The binder covered a largely helical surface of the DprA winged helix domain-containing protein from Acidithiobacillus, where small and nonpolar residues lay among charged and polar ones, next to the start of the target chain. The binder itself was a 94-residue helical minibinder.

Target sequence: MNKLAAQDRDRILQCLHTMPMTVAQISQQLHLSTARVSGIVQILKSEGLIHAPRCTTGPRGKPVNLWEIHPSLKSPE

Starting binder sequence: SEEIEKELEEIIEEEISKLPDEDDKSFAQAWGIYFVEEVLKSLGKGERDGGYKVLNKLRNLLKNTDDEELKNDIKTSIKVFSEAVKKVEERLLQ

Folding the sequences together gives this model.
């Protein structure tokens, strides 16, 4: 099992359990490149663990995905 | 097992190292780790389609993505992992 991928995957999920975030916000908080975060976010999306039902305004005014834990996986608390 | 995991990691690193851009490498490296996990999982079930499952996920993501930069990252990864699947079949599954 590859320890690096599991670590970053868990860290990203932990961020999203706290609040919805963009790739840029996750990148800044975890000190990971946006390309790496984007890659992992797409894996998590492909596994049905996260989704982006809405967008927010990015730094240049363009809409960017606001990622959040998929509702079927949220704890009742 | 451990020998197979090392060879998978070497195949992935070989293909990713051919990419000219560090951002392309970083995206593909995340998917490379996932690829190794999926191939090992499939082999543990006696299946040989783990690499194709990863390619199918990437193709579905590409189909559902409108962002041009993200599309390019996914397309690049499909090329990388198509070659990786060929090498897995040649070196590990024969």
């Amino acid at each position: 099992m590859n320890k690096l991928a599991a670590q970053d995957r868990d860290r990203i999920l932990q961020c999203l359990h706290t609040m919805p975030m963009t790739v840029a916000q996750i990148s800044q908080q975890l000190h990971l490149s946006t390309a790496r975060v984007s890659g992992i976010v797409q894996i998590l999306k492909s596994e049905g663990l996260i989704h982006a039902p809405r967008c927010t305004t990015g730094p240049r005014g363009k809409p960017v995905n606001l990622w959040e834990i998929h509702p079927s996986l949220k704890s009742p608390e | 097992s451990e020998e197979i995991e090392k060879e998978l990691e070497e195949i992935i690193e070989e293909e990713i190292s051919k990419l000219p851009d560090e951002d392309d490498k970083s995206f593909a490296q995340a998917w490379g780790i996932y690829f190794v996990e999926e191939v090992l999982k499939s082999l543990g079930k006696g299946e040989r389609d783990g690499g194709y499952k990863v390619l199918n996920k990437l193709r579905n993501l590409l189909k559902n993505t409108d962002d041009e930069e993200l599309k390019n990252d996914i397309k690049t990864s499909i090329k990388v992992f198509s070659e990786a699947v060929k090498k897995v079949e040649e070196r590990l599954l024969q």

All structures and binding effects were computed rather than measured, and may be mistaken.

In the starting design, binder helix 2 lay along the target helix running from A35 to E47, with binder F27, A30 and W31 gathered around target G39. Helices 3 and 4 added contacts between target Q42 and S46, and helix 1 reached target M1. Each round was compared with the current lead, initially this design.

In round 1, binding after the swaps F27Q and E38Y in helix 2 was predicted to be far weaker. Binder F27 had covered target S38, G39 and Q42, while binder E38 had sat near the like charge of target E47. The variant could not be placed reliably. Losing the aromatic ring may have outweighed any relief of repulsion, but the swaps were not separated.

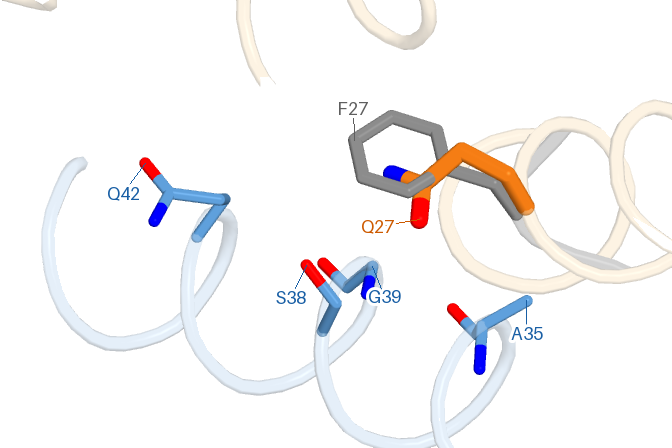
F27Q, overlaid on the earlier design's pose, with the old side chain in gray, the new one in orange, and target A35, S38, G39 and Q42 in blue. In every panel, a dashed line is a polar contact in that particular model; the discussion ignores those that don't recur across predictions.

In round 2, Q29D in helix 2 appeared to leave predicted affinity far higher. The glutamine had made no lasting target contact, whereas the aspartate formed a salt bridge with target R36. This charge pairing probably explained the gain, and the variant became the current lead.

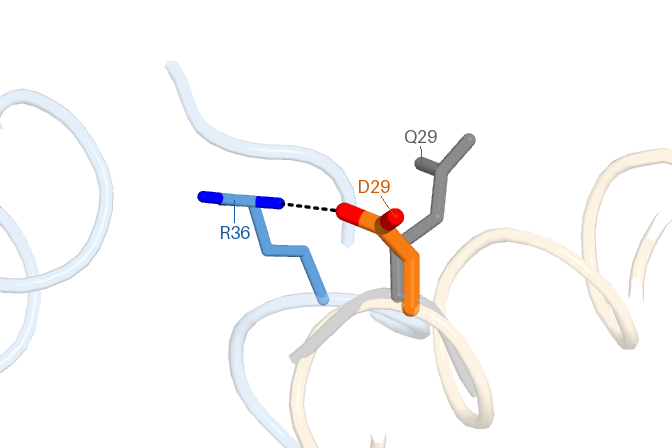
Q29D beside target R36.

Our calculations for round 3 indicated that L70Y in helix 4 strongly disfavored complex formation. The leucine had rested against target Q42, and the tyrosine touched both Q42 and S38. The added contact did not explain the loss, although the larger ring may have fitted poorly.

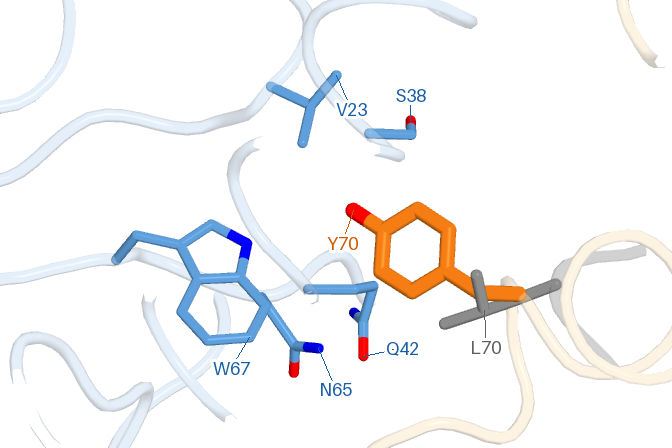
L70Y with target V23, S38, Q42, N65 and W67.

The round 4 variant, A30Y in helix 2, showed a large loss of predicted affinity. The alanine had sat against target G39. The tyrosine instead reached target A5, R9, I40 and I43 and hydrogen-bonded to R9, while binder S26 lost target A35 and binder F27 lost target Q42. The bulky ring probably disturbed the close fit of the helices.

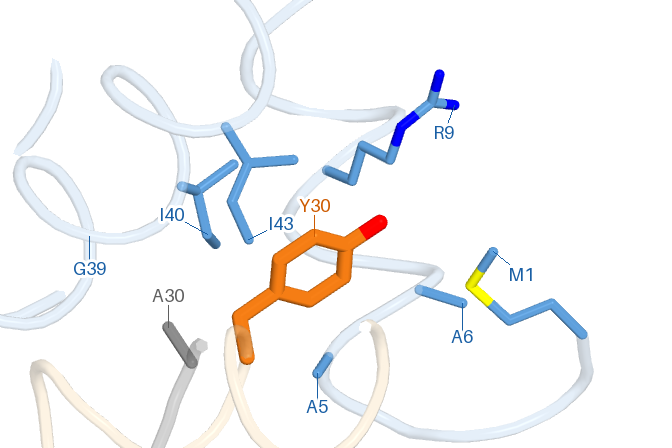
A30Y among target A5, R9, G39, I40 and I43.

In round 5, modelled binding after K57Y in helix 3 was much weaker. The lysine had lain against target S46, and the variant had no dependable binding geometry. Removing a positive charge near target E47 was a possible cause.

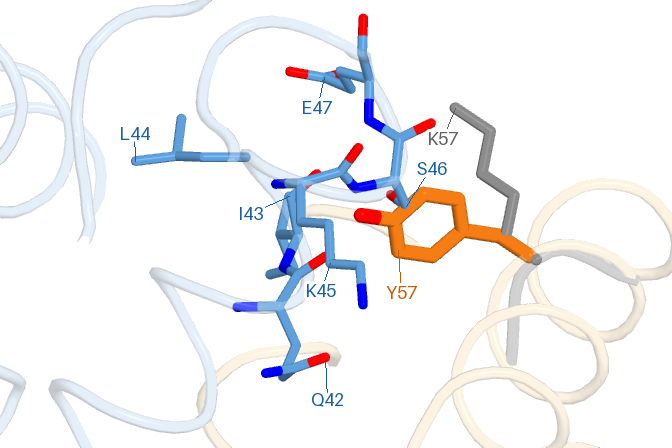
K57Y, overlaid on the earlier design's pose, with target Q42 through E47.

In round 6, F27Y and Y34F in helix 2 seemed to leave computed affinity far lower. They added a hydroxyl to the ring covering target S38, G39 and Q42, and removed the one through which binder Y34 hydrogen-bonded to target E47. Either could have been costly, and no trustworthy model of the complex emerged.

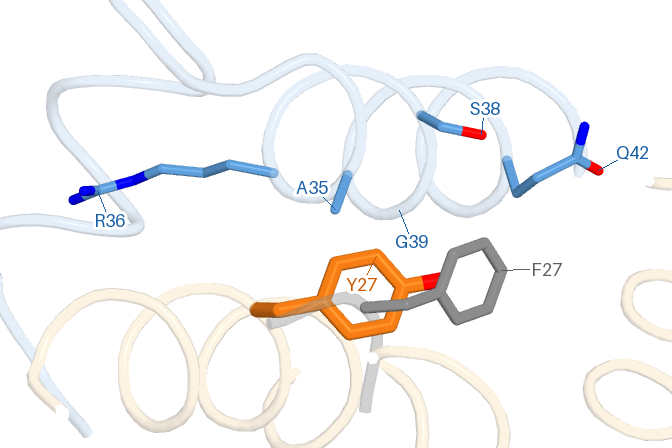
F27Y with target A35, R36, S38, G39 and Q42.

For round 7, the calculations indicated that K57I strongly disfavored association. The isoleucine only grazed target S46. Binder F27 also lost target Q42, and binder Y34 and E38 lost their respective hydrogen bond and proximity to target E47. A short, branched, uncharged residue apparently could not stand in for lysine.

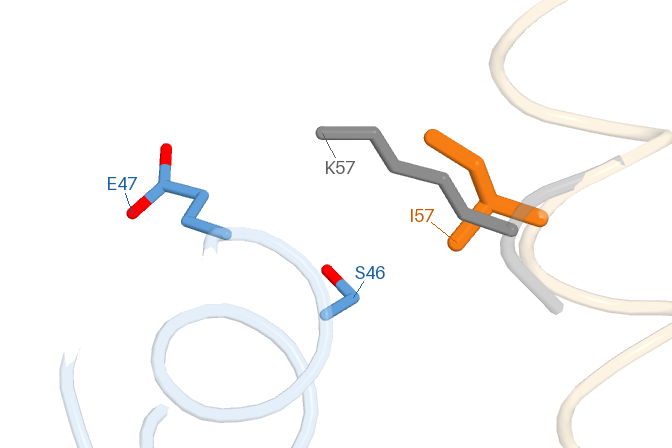
K57I near target S46 and E47.

The Y34N variant of round 8 gave a loss of predicted affinity. The asparagine still touched target I43 but lacked the tyrosine's contact and hydrogen bond with target E47, presumably because it was too short to span both residues.

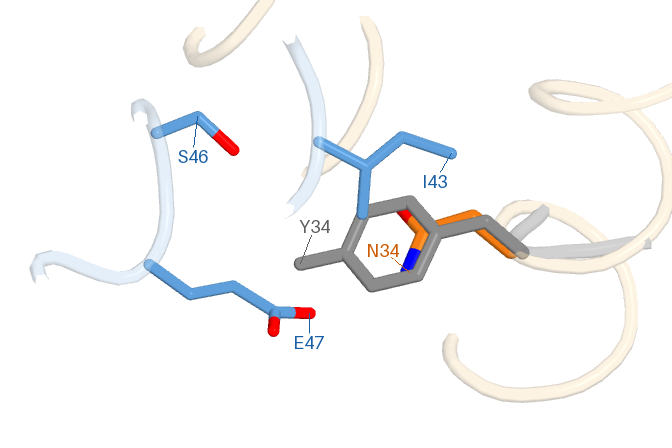
Y34N with target I43, S46 and E47.

In round 9, binding after K57E was computed to be far weaker. The swap reversed the charge beside target S46 and E47, and the binder's placement became uncertain. Together with the tyrosine and isoleucine results, this suggested a preference for a long, positive side chain.

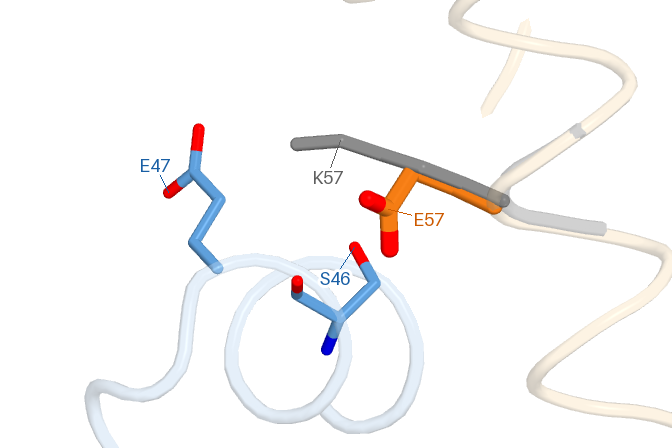
K57E, overlaid on the earlier design's pose, near target S46 and E47.

In round 10, F27V and L61E appeared to leave expected affinity much lower. The first shrank the side chain over target G39, and the second put a charge where a helix 3 leucine had leaned on target Q42 and K45. Reduced nonpolar contact was a plausible cause, but no reliable complex was obtained and neither swap was isolated.

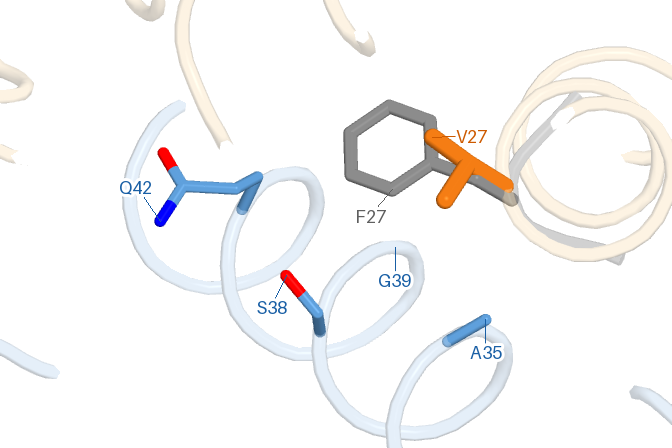
F27V, overlaid on the earlier design's pose, with target A35, S38, G39 and Q42.

Our calculations in round 11 indicated that E5M in helix 1 disfavored complex formation. The glutamate had hydrogen-bonded to target N2, whereas the methionine found no steady partner. Loss of that polar link probably accounted for the decline.

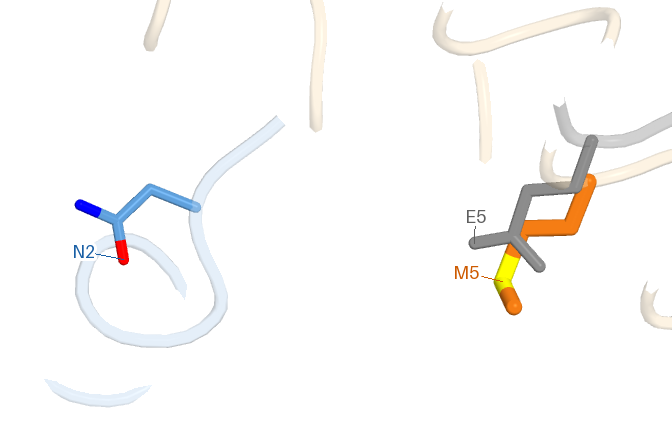
E5M near target N2.

Round 12's variant, Y34E, showed a large drop in predicted affinity. The tyrosine had spanned target I43 and E47, and the variant adopted no well-defined position. Like asparagine, glutamate lacked the ring, and repulsion from target E47 may have made its penalty greater.

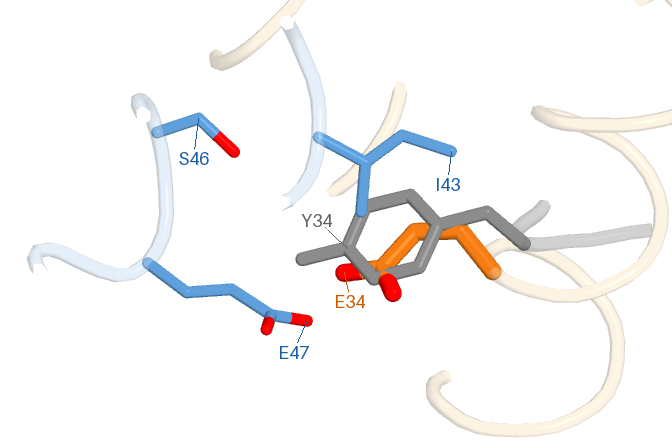
Y34E with target I43, S46 and E47.

In round 13, predicted binding after E9T in helix 1 was about the same. The threonine gave up the glutamate's hydrogen bond to target N2, while binder I33 gained contact with that residue, perhaps compensating. The current lead still carried Q29D alone.

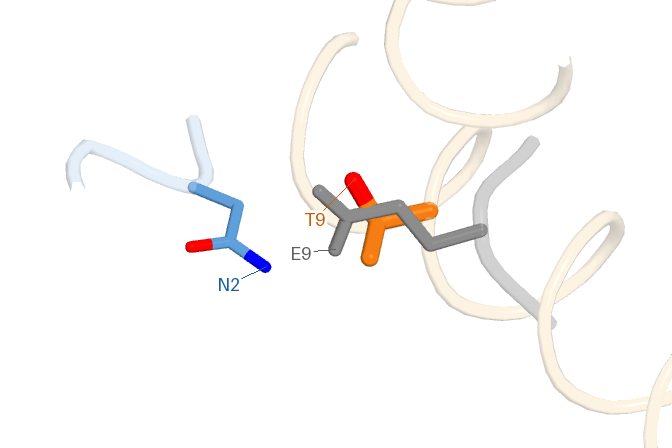
E9T near target N2.

In round 14, S26D in helix 2 and L70V in helix 4 seemed to leave modelled affinity higher. The aspartate kept the serine's contact with target A35, touched target R36 and hydrogen-bonded to target S33. The valine, like the leucine, met target Q42. Binder E13 and I33 also gained contact with target M1 and N2, respectively. An acid plausibly suited this polar, positive patch, but the gain could not be assigned to either swap. Both joined Q29D in the current lead.

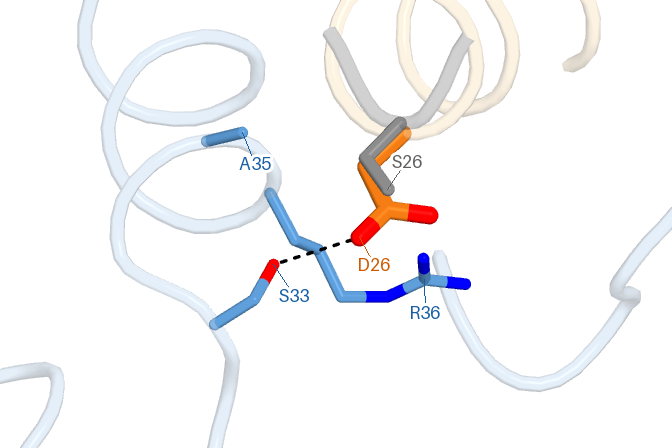
S26D with target S33, A35 and R36.

The round 15 calculations indicated that W31F in helix 2 strongly disfavored binding. The phenylalanine still covered target G39, Q42 and I43 but lacked the indole NH that had hydrogen-bonded to the G39 backbone. Binder Y34 also lost its hydrogen bond to target E47, although binder E38 moved away from that like charge and binder A30 gained target I40. The tryptophan's bond may have helped to align the helix.

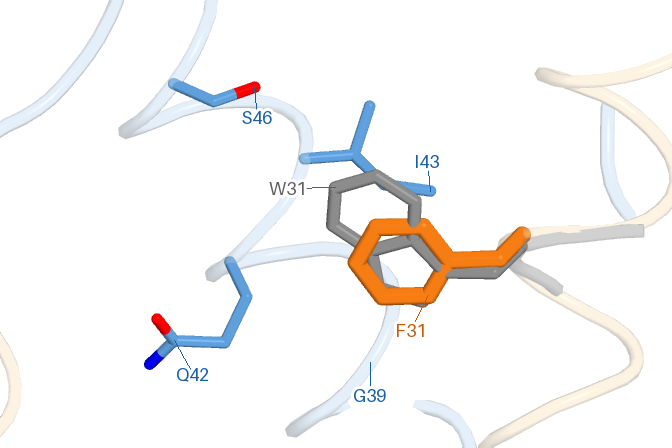
W31F with target G39, Q42, I43 and S46.

In round 16, the helix 2 variant E37R was roughly at parity with the current lead in predicted affinity. The glutamate had only brushed target A6. The arginine formed a salt bridge with target E47 but approached the positive target R9, and binder I33 lost target N2. These effects may have cancelled, and the swap was not kept.

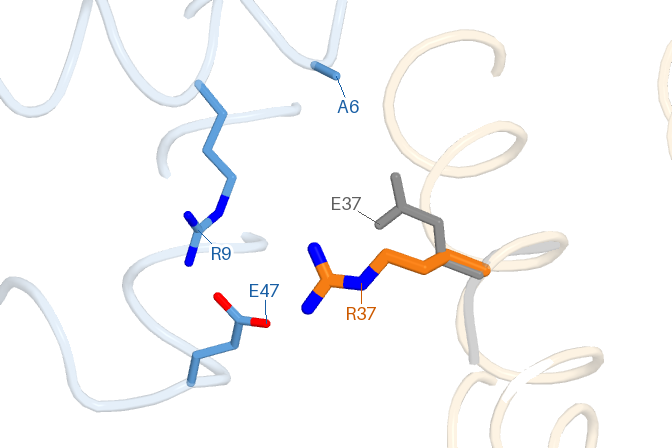
E37R with target A6, R9 and E47.

In round 17, binding after I33V in helix 2 was predicted to be stronger. The valine retained the isoleucine's contacts with target M1 and A5 but not N2. Binder E37 gained a salt bridge with target R9, while binder A30 lost contact with target G39. The smaller side chain may have let the helix settle into that charge pairing, and the swap was kept.

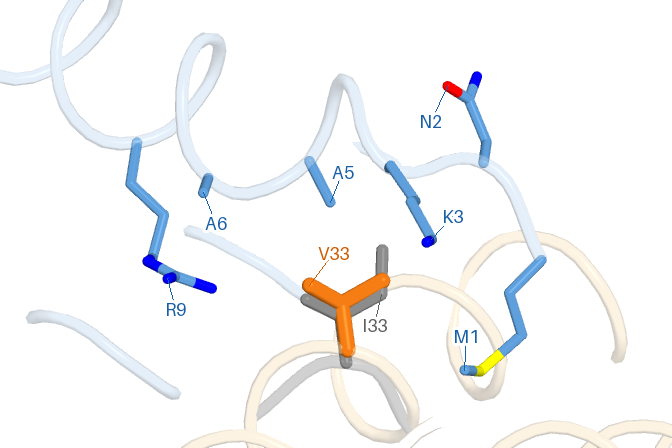
I33V with target M1, N2, A5 and R9.

The best design overall carried S26D, Q29D, I33V and L70V. Its interface was modelled with confidence, and it was predicted to bind far better than the starting design.

Final binder sequence: SEEIEKELEEIIEEEISKLPDEDDKDFADAWGVYFVEEVLKSLGKGERDGGYKVLNKLRNLLKNTDDEEVKNDIKTSIKVFSEAVKKVEERLLQ

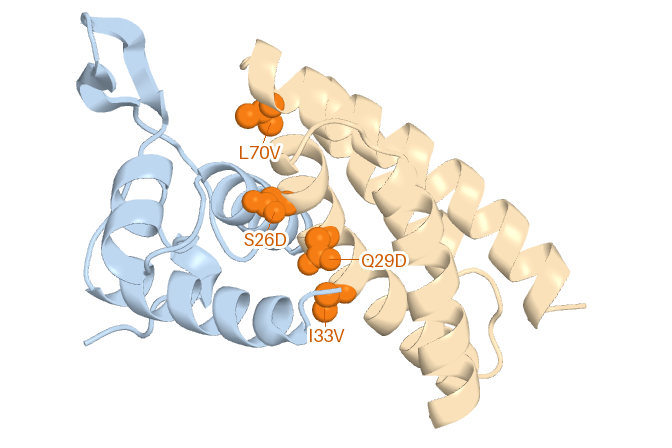
The whole final complex, with the target in pale blue, the binder in pale orange and the side chains that differ from the start as orange spheres.

Overall, the predictions favored a binder whose helix 2 laid aromatic side chains along target G39, Q42 and I43. Tryptophan at binder position 31 and tyrosine at 34 each combined ring contact with a hydrogen bond, to the target G39 backbone and to target E47, respectively. Phenylalanine at 27 also appeared useful, although it was changed only alongside other swaps. Around this core, the models favored aspartate at 29 facing target R36, lysine at 57 near target S46 and E47, glutamate at 5, and compact residues at 30 and 33. Aspartate at 26 and valine at 70 were favored as a pair. The changes to avoid, by the same predictions, were a bulky tyrosine at 30 or 70 even when it added contacts, an acid at 34 or 57 near target E47, and replacements that removed the hydrogen bonds of the aromatic core.